Mutating a helical minibinder against a J domain-containing protein

The target was the J domain-containing protein CG6693-like from Cecidomyiini, or possibly one domain of it: MNAEKYFGTSELYKILELDSSAPTKDVKTNYYRLALIYHPDRVPEAEKPLANEKFNILHQAYSILANPETKILYDTGKLQFFFSKPTIVGKWEHYVAPLTSSAIESARQKYQGSVSEETDIIREFTIGKGSMTHLFNTIPFMRTEDEARIIHVIKECMQSGSIPKISIRKMRR

The starting minibinder had 75 residues: MKEKIKRTLQILLKVLEENFEEFSKEYKEEMDFIEKTGFPGKEELEKELKEEYKEAKGFFSDNAKELKSLIKEYS

A model of the two together, with the target as the first chain:
């Protein structure tokens, strides 16, 4: 919808000023040329919101056509997509804004189940002499709901010989 | 609980550093492509991307410094 408003079309090749037979290198070359024209930093402050929206649409068209899997799906009419996020400004902010709710949730998902979590569990389980309450107070993101999963990790480590066998002292309910 | 908060902040710092490293790799790949590809406005596009990278690096540096300070507070 917004692509029709800003570019007069929703066809991704036309948004990038390309023929539908264009090779991948032309997709990238034309994207960079158009990105220079529509980059928000190159326009007056009053025009920045419009430039941001156009820039986001250009990037989405590029992302679809430059990726072989999504390009094939697009060319065969099977790709479903909506013109929305990300903006260029929003994109690098995701990389550099660590204390947002989404960044913290992303960090939780990367940490839980990882080798880093297992290493922390092993260390703190040994320090706490088998106390799950000690783990609760030291393991990042750990909630009471995680106790059963973490006990399973500990039992696997003891069975494999990675740590000595220590009696597990469950959290009090 | 002090140890939990400290370790959580360390994980957030590690993720921030990994994310910025990924962004830096993407930036370098884009600059390399532009350098190898000749077209009108190439030099101006390179200038704009360098300015964008400089701004992102500044935000990264400020946020990393803040996280390191918070980690010290809980040490």
């Amino acid at each position: 919808m917004n692509a029709e408003k800003y570019f007069g079309t929703s066809e991704l090749y036309k948004i990038l000023e390309l023929d539908s037979s264009a090779p991948t290198k032309d997709v990238k070359t034309n994207y960079y040329r158009l990105a220079l024209i529509y980059h928000p930093d190159r326009v007056p402050e009053a025009e920045k919101p419009l430039a941001n929206e156009k820039f986001n649409i250009l990037h989405q068209a590029y992302s679809i056509l430059a990726n072989p899997e999504t390009k094939i799906l697009y060319d065969t009419g099977k790709l479903q997509f909506f013109f929305s996020k990300p903006t260029i400004v929003g994109k690098w902010e995701h990389y550099v804004a660590p204390l947002t709710s989404s960044a913290i949730e992303s960090a939780r998902q990367k940490y839980q189940g990882s080798v880093s979590e297992e290493t922390d569990i092993i260390r703190e389980f040994t320090i706490g002499k088998g106390s799950m309450t000690h783990l609760f107070n030291t393991i990042p993101f750990m909630r009471t709901e995680d106790e059963a999963r973490i006990i399973h990790v500990i039992k696997e480590c003891m069975q494999s010989g990675s740590i000595p066998k220590i009696s597990i002292r469950k959290m009090r309910r | 609980m002090k140890e939990k908060i400290k370790r959580t902040l360390q994980i957030l710092l590690k993720v921030l550093e990994e994310n910025f490293e990924e962004f830096s790799k993407e930036y370098k790949e884009e600059m390399d492509f532009i350098e190898k590809t000749g077209f009108p406005g190439k030099e101006e596009l390179e200038k704009e991307l360098k300015e964008e990278y400089k701004e992102a690096k500044g935000f990264f540096s400020d946020n990393a410094k803040e996280l390191k300070s918070l980690i010290k507070e809980y040490s």

The binder initially laid two helices across the target. Helix 1 began at the target segment from Phe136 to Met142 and ran past Tyr111, Ala107 and Ile104 toward Tyr95 and Trp92. Helix 2 followed the target loop from Trp92 to Leu99. All structures and binding effects described here, however plausible, were computed rather than measured.

The first design changed leucine 12 and phenylalanine 23 to asparagine, glutamate 30 to proline and leucine 45 to isoleucine. It was predicted to bind far less strongly than the starting binder, which remained the baseline. Binder Leu12 had rested on target Ile104, and binder Phe23 on target Trp92 and Tyr95. The mutant could not be placed reliably, so lost hydrophobic packing and a proline-distorted helix were only possible explanations.

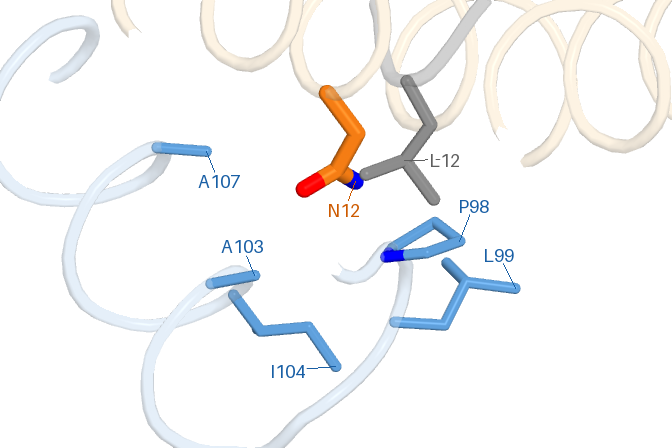
Leucine 12 to asparagine, with the old side chain gray, the new one orange, and target Pro98, Leu99, Ala103, Ile104 and Ala107 blue. The close-ups each come from a single predicted structure, whose polar contacts are dashed; the text follows the consensus of the predictions, so the two can differ.

The next design changed only leucine 16 to aspartate, and the modelled interface became stronger. The leucine had touched target Val96 and Pro98, whereas the aspartate had no lasting partner. The binder shifted, giving up several contacts with target Tyr95 while its Phe59 gained one. Its Glu18 now formed a salt bridge with target Lys110, and its Glu52 a hydrogen bond to the backbone of target Gly90. The benefit therefore seemed indirect, and this became the baseline.

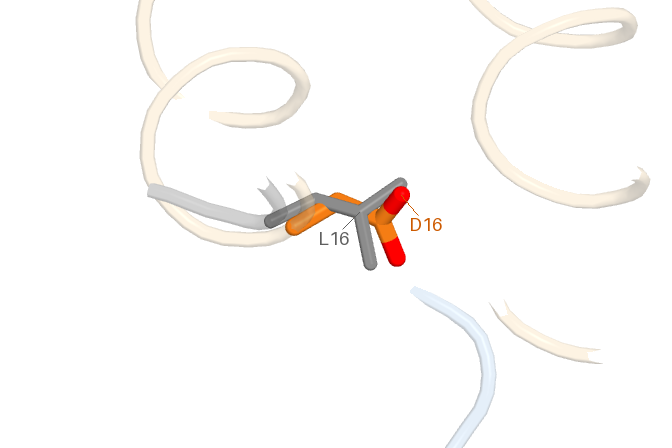
Leucine 16 to aspartate, with the old binder superimposed on the new pose.

In this binder, mutating phenylalanine 59 to serine reduced predicted binding. The ring had lain against target Trp92, Tyr95 and Val96, and the serine only grazed Val96. A small hydroxyl side chain presumably could not cover that hydrophobic surface in this pose, and the mutation was dropped.

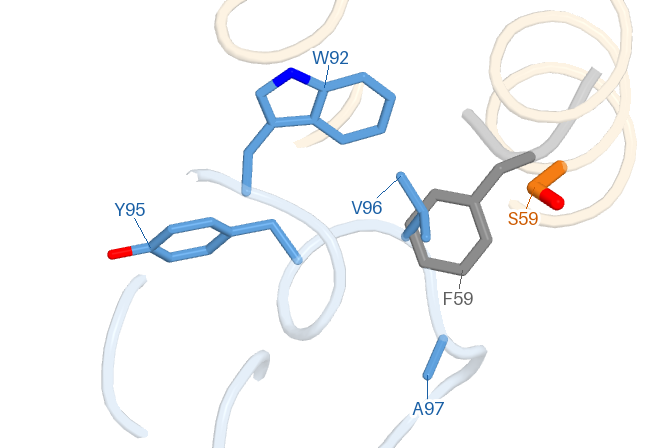
Phenylalanine 59 to serine, beside target Trp92, Tyr95, Val96 and Ala97.

Against the same baseline, phenylalanine 23 to valine together with phenylalanine 59 to serine sharply lowered computed affinity. In a shifted pose, binder position 23 exchanged target Ile88 for Tyr95 while keeping Trp92, and the serine reached only target Val96. Removing two rings from around the same tryptophan may have left too little packing. The pair was not kept.

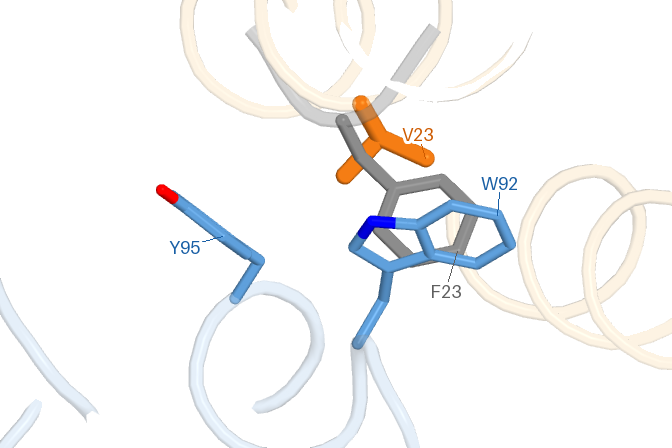
Phenylalanine 23 to valine near target Trp92 and Tyr95, with the old binder overlaid on the new pose.

Next came phenylalanine 39 to valine and phenylalanine 60 to tryptophan, whose expected effect was to reduce binding. Phe39, in the binder's connecting loop, had packed against target Leu79 and Phe82, and binder Phe60 against target Tyr95. The binder moved, and neither replacement held a contact. Perhaps one was too short and the other too bulky, but their effects were not separated. The baseline stood.

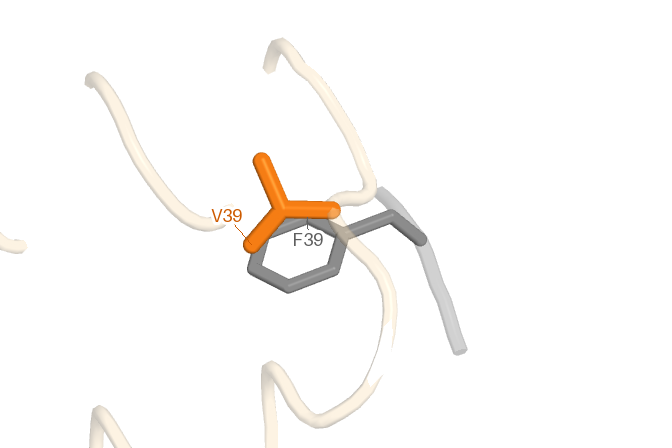
Phenylalanine 39 to valine, with the old binder laid over the new pose.

After lysine 4 to leucine, glutamate 26 to arginine, leucine 49 to valine and alanine 56 to valine, the modelled interface was less stable. Binder Lys4 had hydrogen-bonded to the backbone of target Phe136 and Met142, which a leucine side chain cannot do, although it still packed nearby. The charge reversal at position 26 removed a salt bridge to target Lys91. Binder position 49 lost target Pro86 and Ile88, while position 56 moved from target Trp92 to Tyr95. Any of these could have contributed, and none was retained.

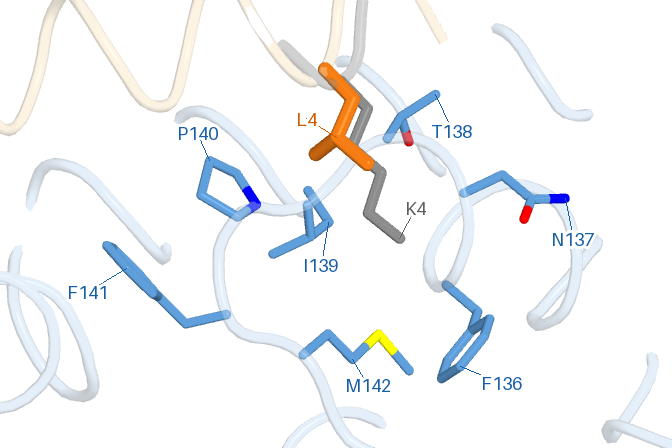
Lysine 4 to leucine, against target residues Phe136 through Met142.

Another design combined methionine 1 to valine, lysine 14 to leucine, valine 15 to phenylalanine and glutamate 18 to serine. It was predicted to bind about as strongly as the baseline, which stayed in place. Binder Val15 had only brushed target Ala107, while the phenylalanine packed against Ala107, Lys110 and Tyr111. The serine, however, gave up the salt bridge to target Lys110, so gain and loss may have cancelled.

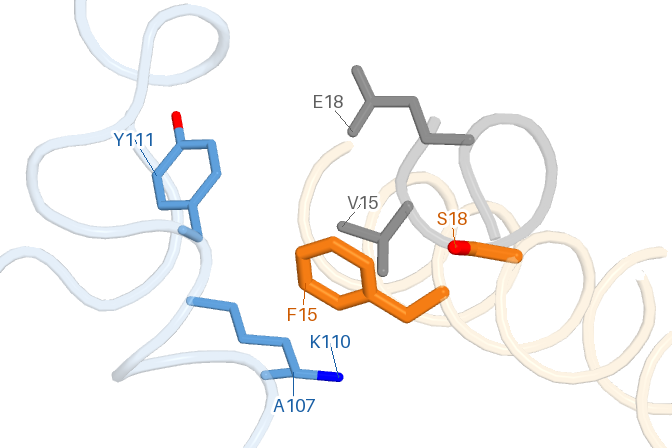
Valine 15 to phenylalanine and glutamate 18 to serine, beside target Ala107, Lys110 and Tyr111.

With glutamate 30 changed to proline and leucines 45, 49 and 67 to phenylalanine, the computed interface became much weaker. The pose changed, and the first three positions lost their hold on the target stretch from Pro86 to Ile88. Binder Leu67 had sat on target Pro98 and Leu99, but its replacement scarcely reached Leu99. Proline may have disturbed helix 1, and the rigid rings may have fitted poorly along helix 2. The design was set aside.

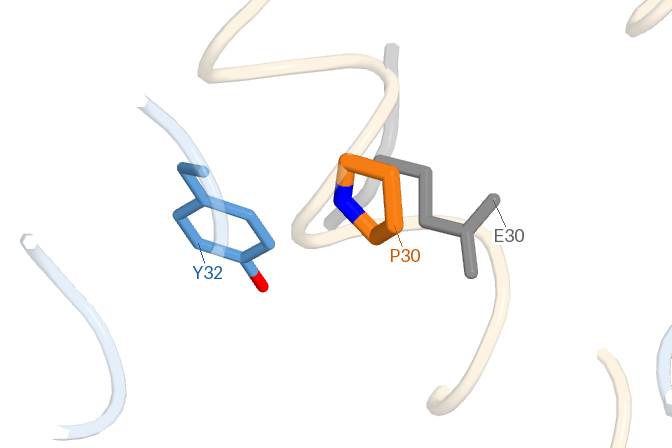
Glutamate 30 to proline, with target Tyr32 drawn and the old binder superimposed on the new pose.

Mutating glutamate 52 to arginine and phenylalanine 60 to tyrosine reduced predicted binding, leaving the baseline unchanged. The glutamate had touched target Val89 and hydrogen-bonded to Trp92 and the Gly90 backbone; the arginine made only glancing contacts. The new tyrosine did not keep the contact with target Tyr95. As the binder shifted, its Phe23 left target Trp92 and its Phe59 left target Tyr95, suggesting a general loosening of the aromatic packing.

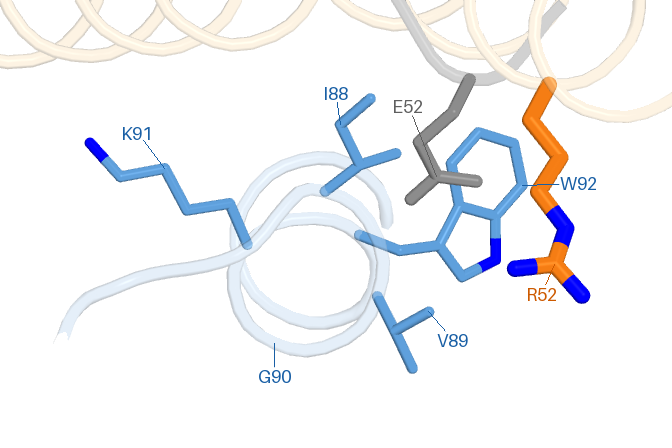
Glutamate 52 to arginine, beside target residues Ile88 through Trp92.

Relative to that baseline, valine 15 to tyrosine with glutamate 52 to glutamine raised the expected affinity. The tyrosine packed against target Ala107, Lys110 and Tyr111, much as phenylalanine had, but this time binder Glu18 was still present. In the shifted pose, the glutamine made none of the glutamate's hydrogen bonds and had no stable partner. The added ring seemed the likelier source of the gain, although neither mutation was tested alone. Both entered the baseline, joining Asp16.

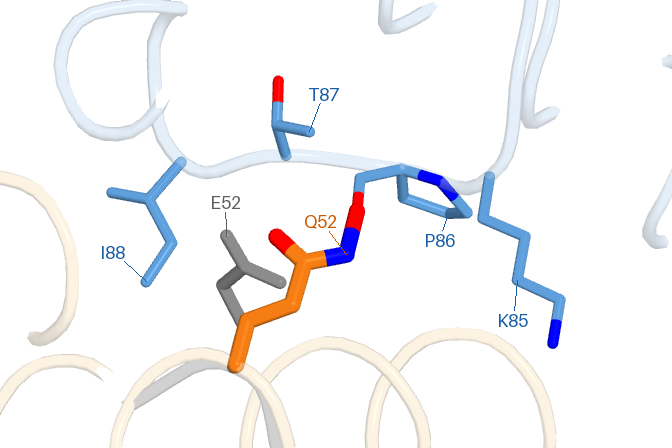
Glutamate 52 to glutamine near target Lys85, Pro86, Thr87 and Ile88, with the old binder overlaid on the new pose.

The following design changed tyrosine 15 to aspartate and phenylalanine 59 to tyrosine, and its predicted effect was to weaken binding. The aspartate traded the ring's broad packing for a salt bridge with target Lys110. Binder Tyr59 stayed against target Trp92 and hydrogen-bonded to the backbone of Tyr95 and Ala97, but lost Val96. Polar groups must shed water to pair up, so the new bonds may not have repaid the lost packing. Neither mutation was kept.

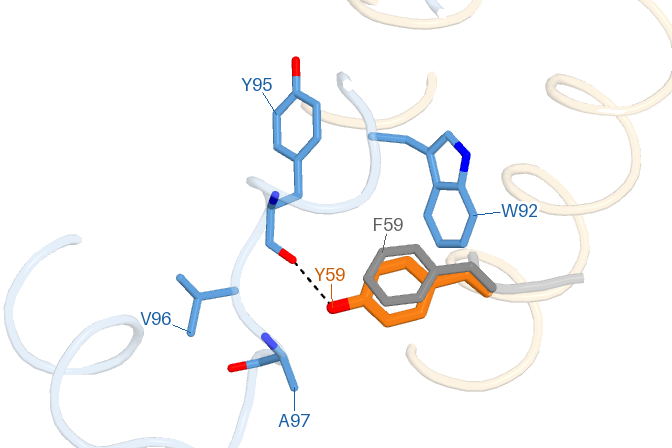
Phenylalanine 59 to tyrosine, beside target Trp92, Tyr95, Val96 and Ala97.

After phenylalanine 23 to valine, tyrosine 27 to valine, threonine 37 to tryptophan and glycine 38 to leucine, the modelled interface was about as stable as before. Despite a shift, binder Val23 still met target Trp92, and binder Val27 target Ile88. At two previously unengaged positions, the tryptophan found target Ile64 and Phe83 and the leucine skimmed target Gln60. These contacts brought no evident net benefit, and the baseline was retained.

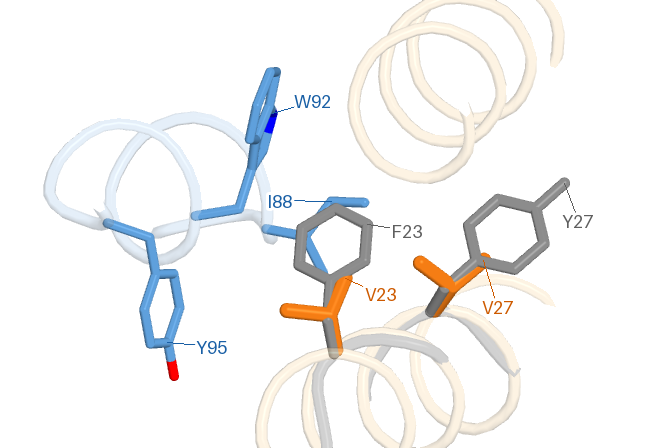
Phenylalanine 23 and tyrosine 27 to valine near target Ile88, Trp92 and Tyr95, with the old binder laid over the new pose.

With glutamate 3 to phenylalanine, glutamate 26 to glutamine, glutamate 44 to serine and asparagine 63 to arginine, the predicted interface became far weaker. The local contacts did not explain this. The phenylalanine replaced a like-charge approach to target Glu124 with packing, the glutamine hydrogen-bonded to target Lys91, and the arginine bonded to the backbone of target Ala97. Elsewhere, though, helix 2 lost contacts with target Tyr95, Pro98 and Leu99 as the binder moved, which may have mattered more. The design was discarded.

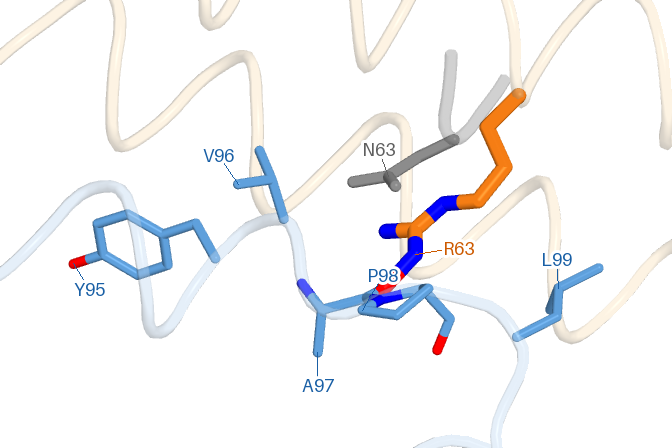
Asparagine 63 to arginine, beside target residues Tyr95 through Leu99.

On its own, phenylalanine 23 to valine did not appreciably alter computed binding. The valine kept target Trp92 and touched Tyr95 in place of Ile88. A smaller hydrophobic residue apparently sufficed here, but the baseline kept its phenylalanine.

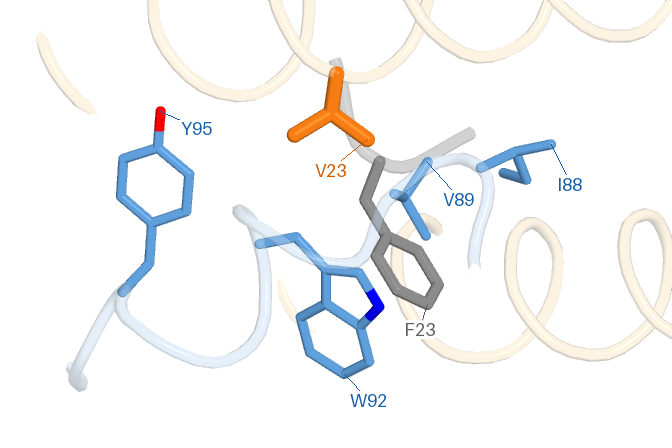
Phenylalanine 23 to valine, beside target Ile88, Val89, Trp92 and Tyr95.

A further design combined phenylalanine 23 to valine, leucine 45 to lysine, phenylalanine 59 to serine and asparagine 63 to aspartate. It raised predicted affinity above the baseline, and all four were kept. The binder settled differently, with the valine on target Trp92 and Tyr95 and the serine now on target Ile88. The aspartate touched target Ala97 as well as Pro98, while position 45 still had no steady partner. The binder's amino-terminal end also gained contacts with target Glu69 and Ile72. The same valine and serine had fared very badly earlier, so their effect presumably depended on the residues now at binder positions 15, 45, 52 or 63.

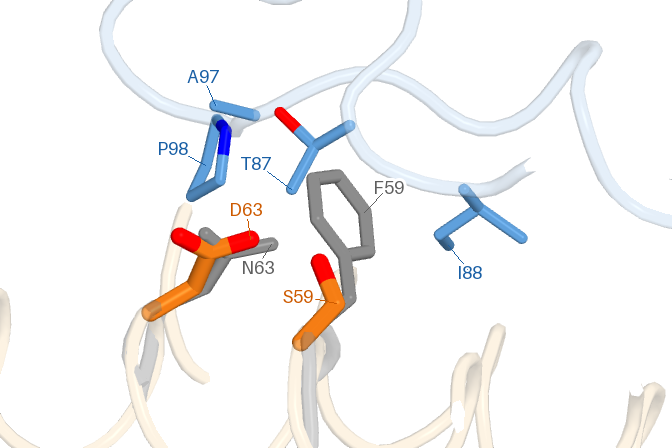
Phenylalanine 59 to serine and asparagine 63 to aspartate near target Thr87, Ile88, Ala97 and Pro98, with the old binder superimposed on the new pose.

That design, carrying Tyr15, Asp16, Val23, Lys45, Gln52, Ser59 and Asp63, was the best overall. Its interface was modelled with confidence, and it was predicted to bind far better than the starting binder.

Its sequence was: MKEKIKRTLQILLKYDEENFEEVSKEYKEEMDFIEKTGFPGKEEKEKELKEQYKEAKGSFSDDAKELKSLIKEYS

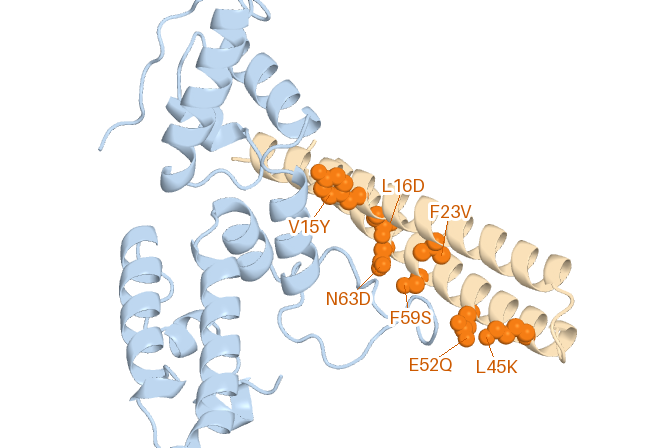
The whole final complex, with the target pale blue, the binder pale orange and the side chains that differ from the start as orange spheres.

Taken together, the predictions favored a helix 1 that combined polar anchors with hydrophobic packing. Binder Lys4 bonded to the backbone of target Phe136 and Met142, and binder Arg7 and Glu18 paired with target Asp120 and Lys110, respectively. Hydrophobic residues at binder positions 11 and 12 covered target Tyr111 and Ile104, and an aromatic ring at 15 suited target Ala107, Lys110 and Tyr111. Aspartate was preferred to leucine at binder position 16, apparently through the pose it allowed.

Along the target loop, the predictions favored keeping Ile88, Trp92, Tyr95, Pro98 and Leu99 covered. The best binders did this with phenylalanine or valine at 23, leucines at 49 and 67, and phenylalanine at 60. Binder position 59 preferred phenylalanine in the earlier pose and accepted serine only in the final combination. Designs with proline in helix 1, larger rings at 49, 60 or 67, leucine at 4, aspartate at 15, or arginine at 26, 52 or 63 were disfavored, although each of those mutations was seen only alongside others.